The binder covered a largely helical surface of an addiction module antidote protein from Pseudomonadota, where exposed hydrophobic side chains lay among acidic ones. The binder itself was a helical minibinder of 90 residues. All structures here were computed, and each change in binding reflects how a prediction rated that variant's interface, with nothing measured.

Target sequence: MSEQHSPFDSAGLDSLDAIADCLADAFEDGDGAVVGAALKAVSQAPGLGALAAAVGVPREQLGAALASGEFDLDLTLEIMKVVDLHMSGGRSGD

Starting binder: NPEAAEEAEEERLAEEVARLLFRRLPRMKPAAALAILQIAGPRGGARVFTALHRLSAGGSPAYERLVRYLRRHPERMSPELRAAFERLVQ

In silico complex, binder last:
């Protein structure tokens, strides 16, 4: 990424890949506050609809869950599956 | 029995979440792992932690780091997660 954006900048979260990268970064390096802020930023993101399609949940329901920061197990699993592709990248040495 | 079926499904989901979390735990800060347990809700997080404990039976330095973190910060656990922690690792 050529720009240095805060994880709290929703405007840059305009695709599934951007959202997954944001959440992956938060899940790997963040603390509880960083994770919560990332979830809230995603809840306001232009790409929210893409995430909703990927996890199989209505967009408004997903947005509310992300804003609250608390999910059921089913949504938690689906979010982690989306993020897992970005966390597990397959790169050695990193 | 619908209640038993629902609990079995929740246990299955918790095991799936725990497998993904366990795989990533070595790369995660303990505080981030706790945040995921909290995202899953009080009962969900306790179920995930229980499954994570079972997955760590063969030894997991990352799981042990998480346990040390939780032991130092009991106030950050939900009552349900704390009960599971006390039962399993105390």
């Amino acid at each position: 990424m050529s720009e240095q954006h805060s994880p709290f900048d929703s405007a840059g979260l305009d695709s599934l890949d951007a959202i997954a990268d944001c959440l992956a970064d938060a899940f790997e390096d963040g603390d509880g506050a960083v994770v919560g802020a990332a979830l809230k930023a995603v809840s306001q993101a232009p790409g929210l609809g893409a995430l909703a399609a990927a996890v199989g949940v209505p967009r408004e329901q997903l947005g509310a869950a992300l804003a609250s920061g608390e999910f059921d197990l089913d949504l938690t699993l689906e979010i982690m599956k989306v993020v897992d592709l970005h966390m597990s990248g397959g790169r050695s040495g990193d | 029995n619908p209640e038993a079926a629902e609990e079995a499904e929740e246990e299955r989901l918790a095991e799936e979440v725990a497998r993904l979390l366990f795989r990533r735990l070595p790369r995660m800060k303990p505080a981030a792992a706790l945040a995921i347990l909290q995202i899953a809700g009080p009962r969900g997080g306790a179920r995930v932690f229980t499954a994570l404990h079972r997955l760590s039976a063969g030894g997991s330095p990352a799981y042990e780091r998480l346990v040390r973190y939780l032991r130092r910060h009991p106030e950050r656990m939900s009552p349900e997660l704390r009960a599971a922690f006390e039962r399993l690792v105390q």

At the start, the binder's first helix ran along the target's helix from Leu73 to Met87. The following loop and second helix lay against the target's Phe27, Asp29, Asp31, Val35, Leu39 and Phe71. Each trial made several binder edits together and was compared with the working design, the best one up to that point.

Trial 1 changed Leu13 to His and Ala32 to Gln, and the variant ranked far lower. No reliable pose emerged, so its contacts could not be read. Leu13 had rested on the target's Leu73 and Asp74, while Ala32 only grazed the region around the target's Phe27. Both replacements were more polar, which may have suited those hydrophobic neighbours poorly.

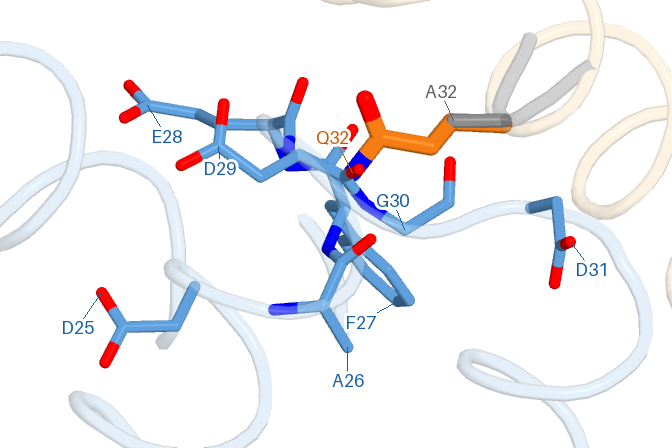
Ala32 to Gln, overlaid on the earlier pose near target Asp25 to Asp31, with the old side chain gray, the new one orange and target residues blue. In every panel, a dashed line is a polar contact in that particular model; some don't hold up in repeat predictions, and the text doesn't count them.

Trial 2 combined Leu13 to Ile, Arg23 to Leu and Ala35 to Leu, which together were predicted to weaken binding greatly. Ile13 kept the target's Leu73 but exchanged Asp74 for Leu77, and Leu35 still touched the target's Val35. Uncharged Leu23 could not replace the salt bridge to the target's Asp84, a plausible cost. The hydrogen bond from the binder's Lys29 to the backbone of the target's Asp29 also disappeared.

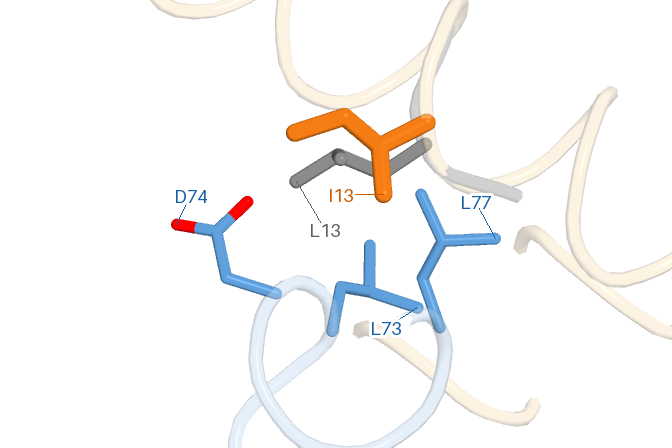
Leu13 to Ile beside target Leu73, Asp74 and Leu77.

With Glu16 to Gln and Ala40 to Glu in trial 3, predicted affinity was about the same. Gln16 lay on the target's Leu77 as the glutamate had, suggesting that this contact did not need a charge. Glu40 reached the target's Leu73, but the binder's Ile39 lost the target's Leu39. Neither edit was kept.

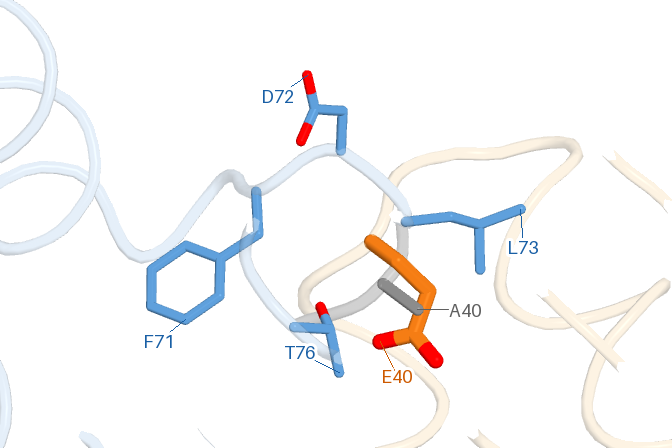
Ala40 to Glu near target Phe71, Leu73 and Thr76.

Trial 4, Lys29 to Asn with Val48 to Phe, was expected to give a weaker binder. Lys29 had lain against the target's Asp29 and hydrogen bonded to its backbone, whereas Asn29 made a backbone-to-backbone bond with the target's Glu28. A long, positive side chain may have fitted this acidic stretch better. Phe48, for all its bulk, only brushed the target's Leu73 and Thr76.

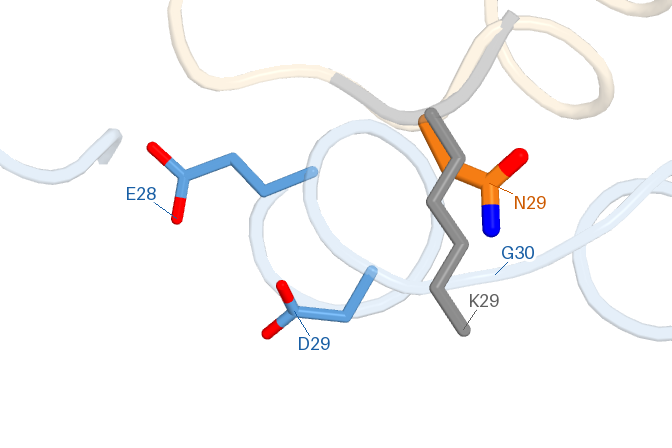
Lys29 to Asn beside target Glu28, Asp29 and Gly30.

In trial 5, Ala14 to Tyr, Val17 to Trp and Arg24 to Asn lowered predicted affinity sharply, and the binder's placement became uncertain. Val17 had sat against the target's Thr76 and Leu77, where tryptophan may have been too large, and Tyr14 added another ring near the target's Leu73. Arg24 had also paired with the target's Asp84 and touched Met87, a long reach for asparagine.

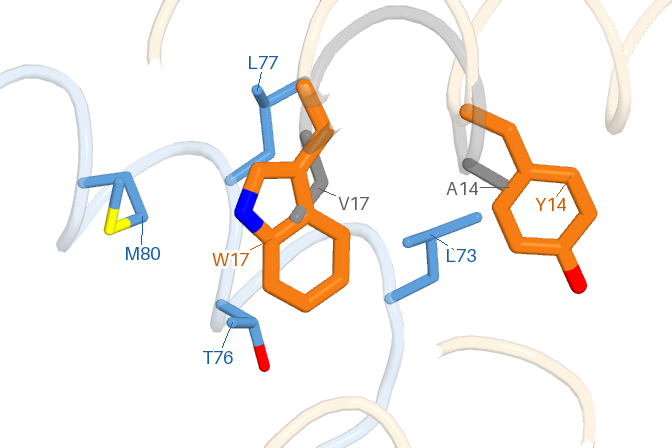
Val17 to Trp and Ala14 to Tyr near target Leu73, Thr76, Leu77 and Met80.

Trial 6 made Leu20 to Ala, Ala32 to Tyr and Ile39 to Leu, and the result was predicted to bind much more weakly. Leu20 had spanned the target's Met80, Lys81 and Asp84, but alanine reached only Met80. Tyr32 met the target's Phe27 while the binder's nearby Ala31 and Ala35 lost their contacts, perhaps pushed away by the ring. The binder's Leu39 kept the backbone hydrogen bond to the target's Phe71 but no longer packed against that residue.

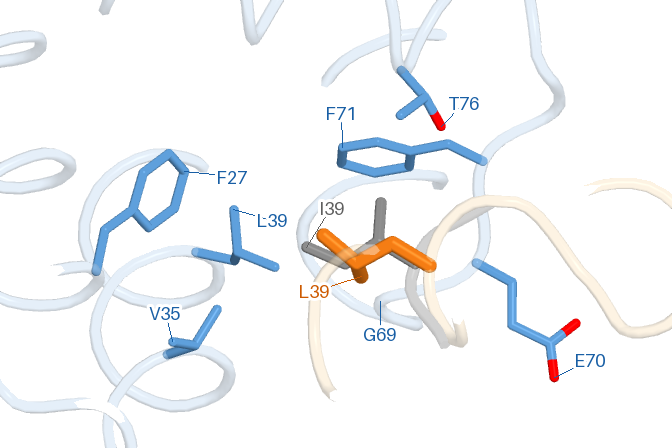
Ile39 to Leu among target Val35, Leu39 and Phe71.

The edits of trial 7 were Leu13 to Met, Arg27 to Ser and Gly41 to Met, and the design ranked far lower. Met13 preserved the contacts with the target's Leu73 and Asp74, and Met41 gained packing on the target's Glu70 and a backbone bond to Phe71. Ser27 gave up only a glancing touch, and the binder's Leu20 slipped off the target's Lys81. These modest changes did not explain so large a drop.

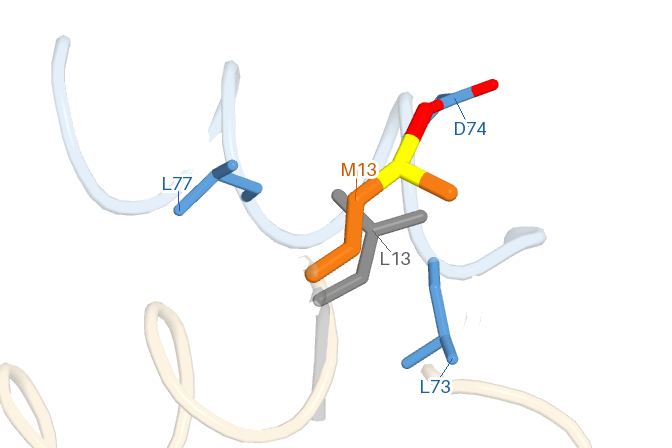
Leu13 to Met beside target Leu73, Asp74 and Leu77.

Leu13 to Arg, Arg27 to Lys and Ala32 to Gln, in trial 8, were predicted to weaken binding. Arg13 added a salt bridge to the target's Asp74, and Gln32 settled on the target's Phe27 and Glu28, while Lys27 made no lasting contact. The binder's Lys29 stopped packing on the target's Asp29, and its Ile39 moved from the target's Leu39 to Thr76. An attractive new charge pair was thus no guarantee of a better interface.

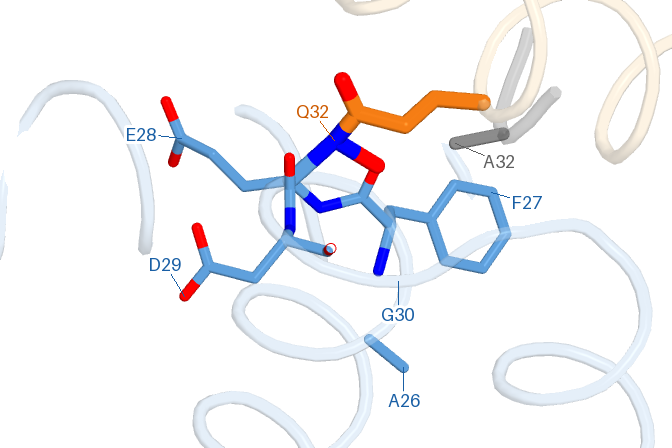
Ala32 to Gln beside target Phe27 and Glu28.

Trial 9 introduced Leu20 to Met, Ala40 to Leu and Val48 to Asn. Predicted affinity was far lower, with no dependable pose to inspect. Leucine's branched shape may have mattered against the target's Met80 and Lys81, since alanine had also fared badly at position 20. Extra bulk at 40 or a polar group at 48, both near the target's Leu73, could equally have been responsible.

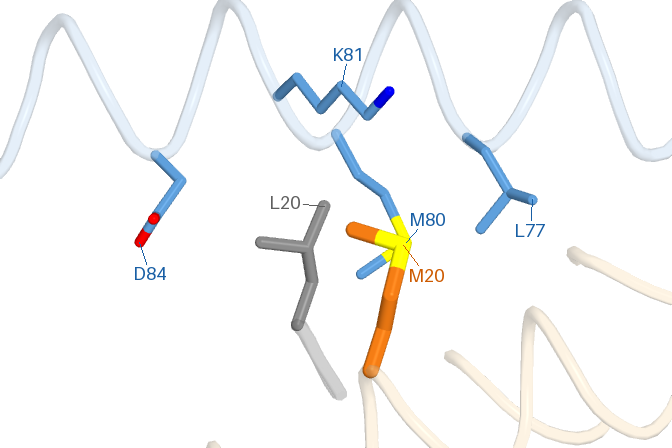
Leu20 to Met near target Leu77, Met80, Lys81 and Asp84.

Trial 10 paired Val17 to Thr with Gly44 to Arg and was expected to yield a much weaker binder. Again the complex could not be modelled with confidence. Threonine is shaped like valine but swaps a methyl for a hydroxyl, which is costly to bury without a hydrogen-bond partner. Arg44, meanwhile, put a long charged chain where glycine had skimmed the target's Leu73.

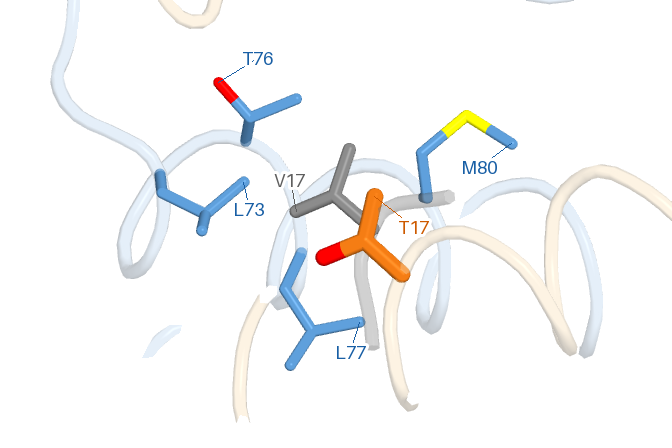
Val17 to Thr near target Leu73, Thr76, Leu77 and Met80.

In trial 11, Arg24 to Met, Ile39 to Leu and Arg47 to Leu were predicted to strengthen binding. Met24 gave up the salt bridge to the target's Asp84 but added the target's Phe27 and Met80 to its contact with Met87, suggesting that this spot favored a flexible hydrophobic chain. The binder's Leu39 retained the target's Leu39 and Phe71, backbone bond included, and added Gly69. Leu47 had no stable contact. Leu39 had also appeared in trial 6, so its own contribution remained uncertain. All three edits entered the working design.

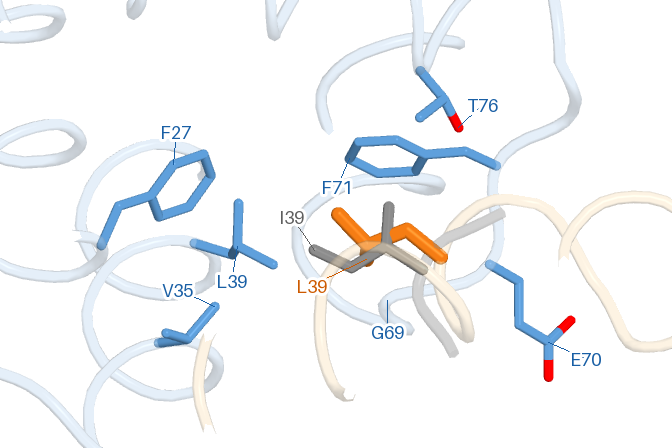
Ile39 to Leu among target Leu39, Gly69 and Phe71.

Trial 12 added Val48 to Ile and Leu55 to Arg, and the variant ranked higher. Longer by one carbon, Ile48 packed against the target's Leu73, which valine had only approached. This modest extension seemed to fit better than the earlier ring or amide, although Arg55, away from the interface, may have helped indirectly. The binder's Met24 also shifted from the target's Phe27 to Val83 and Asp84. Both edits were carried forward.

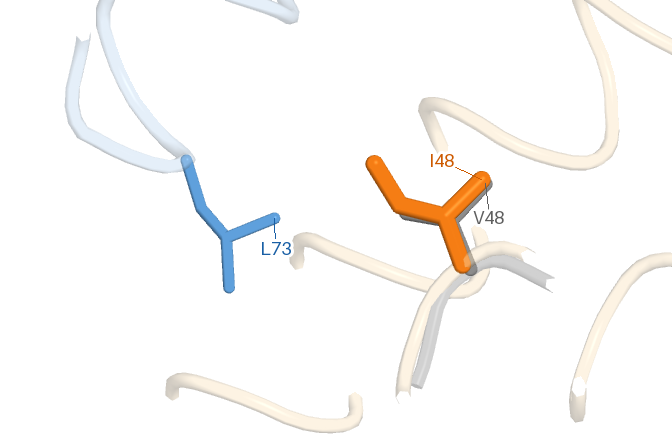
Val48 to Ile beside target Leu73.

Ala14 to Ile, Ala32 to Gly and Gly44 to Asn left predicted affinity essentially unchanged in trial 13. Ile14 stayed on the target's Leu73 and Asn44 joined it, but the binder's Ile48 lost that contact. Gly32 remained at the fringe of the interface. The binder's Arg27 gained a salt bridge to the target's Asp84, while its Glu9 came unfavorably near the target's Asp74. Gains and losses may have cancelled, and the edits were dropped.

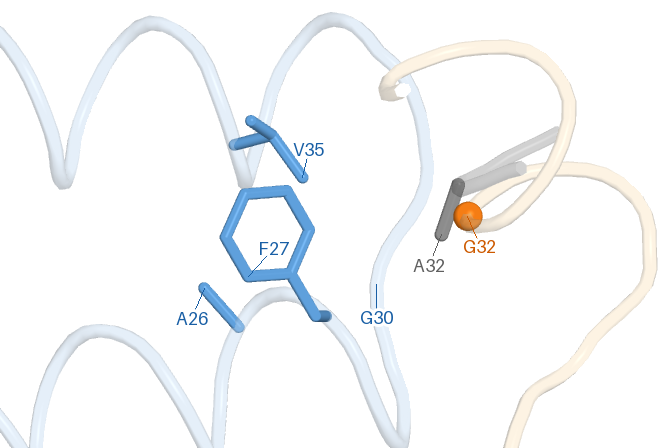
Ala32 to Gly near target Phe27, Gly30 and Val35.

Trial 14 tried Phe22 to His and Leu66 to Phe, and ranked about level with the working design. Neither position engaged the target before or after, which fitted the lack of effect. The only new contact was between the binder's Arg27 and the target's Ser88, and the working design stood.

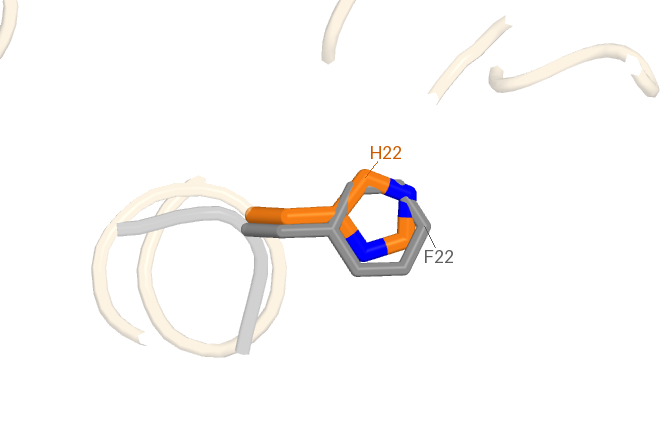
Phe22 to His, with no target residue close enough to draw.

For Glu10 to Arg and Ala31 to Pro, in trial 15, little change in binding was predicted. Arg10 lay on the target's Leu73 and Pro31 on the target's Asp31, just as their predecessors had. The binder's Glu9 again approached the like charge of the target's Asp74. This pair was not adopted.

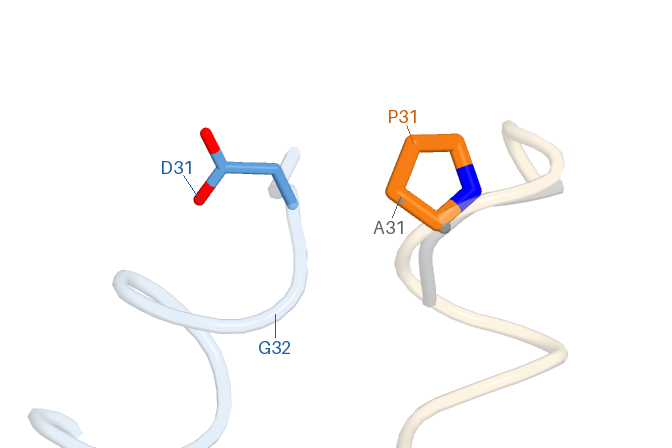
Ala31 to Pro beside target Asp31 and Gly32.

Trial 16 combined Glu10 to Arg with Ala35 to Lys and Val89 to Ala, and the variant was predicted to bind more tightly. Lys35 kept the target's Val35 and extended over the target's Gly32, Arg10 stayed on the target's Leu73, and Ala89 lay outside the interface. Added positive charge may have suited the acidic target, though no new salt bridge appeared. Arg10 had brought no evident gain in trial 15, making Lys35 a plausible but unproven contributor. All three were kept.

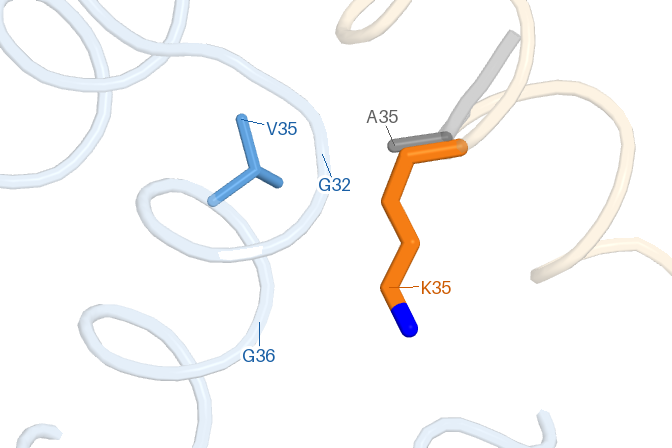
Ala35 to Lys beside target Gly32, Val35 and Gly36.

Trial 17 changed Arg10 to Tyr, Val17 to Ala and Ala32 to Leu, and predicted affinity fell steeply. Tyr10 still met the target's Leu73, and Leu32 gained the target's Phe27, Gly30 and Val35. However, Ala17 lost valine's close fit against the target's Thr76, Leu77 and Met80. The binder's Leu21 and Met24 also left Met80, and its Ala14 left Leu73, suggesting that the first helix had loosened. The edits were discarded.

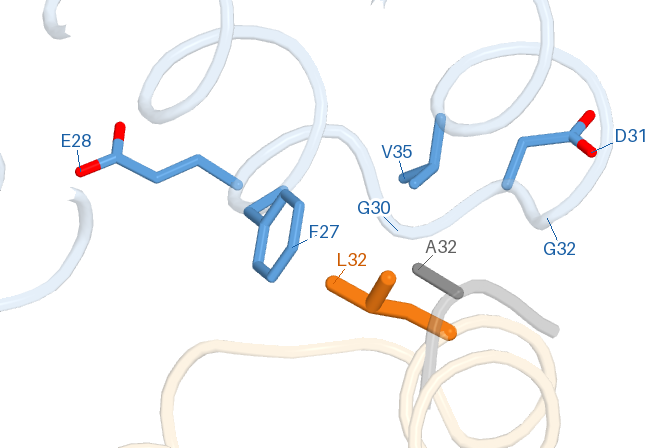
Ala32 to Leu among target Phe27, Gly30 and Val35.

The best design overall came from trial 16. It ranked far higher than the start and had a confidently predicted interface, with Arg10, Met24, Lys35, Leu39, Leu47, Ile48, Arg55 and Ala89 as its new residues.

Final binder: NPEAAEEAERERLAEEVARLLFRMLPRMKPAAALKILQLAGPRGGALIFTALHRRSAGGSPAYERLVRYLRRHPERMSPELRAAFERLAQ

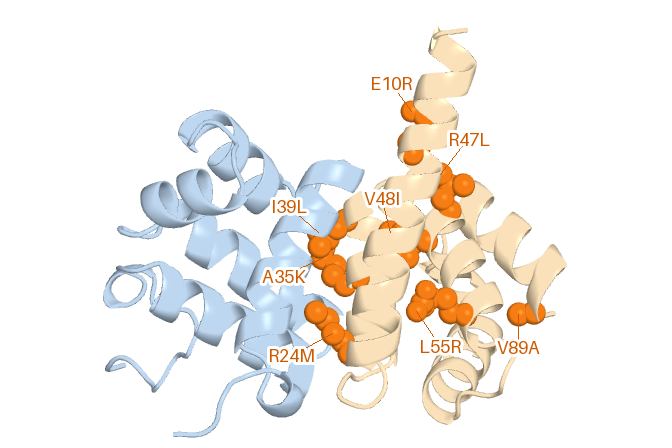
The whole final complex, with the target pale blue, the binder pale orange and side chains that differ from the start as orange spheres.

Because edits always came in groups, the lessons for single positions remained inferences. The predictions favored a continuous hydrophobic face along the target's Leu73, Thr76, Leu77, Met80 and Met87, supplied by the binder's Leu13, Val17, Leu20 and Met24, with Ile48 also covering Leu73. They favored Met28 and Ile36 against the target's Phe27, and leucine at binder position 39 against the target's Leu39 and Phe71, with the backbone hydrogen bond intact. Positive side chains suited the edges: Arg23 paired with the target's Asp84, Lys29 bonded to the backbone of the target's Asp29, and Lys35 lay over the target's Gly32 and Val35.

The changes to avoid, by these predictions, were replacing the binder's Leu13, Val17 or Leu20 and enlarging its Ala32, since every variant that did so ranked lower. This target appeared to want closely fitted aliphatic side chains at the centre and basic ones around the rim, and new contacts counted for little when that central fit was disturbed.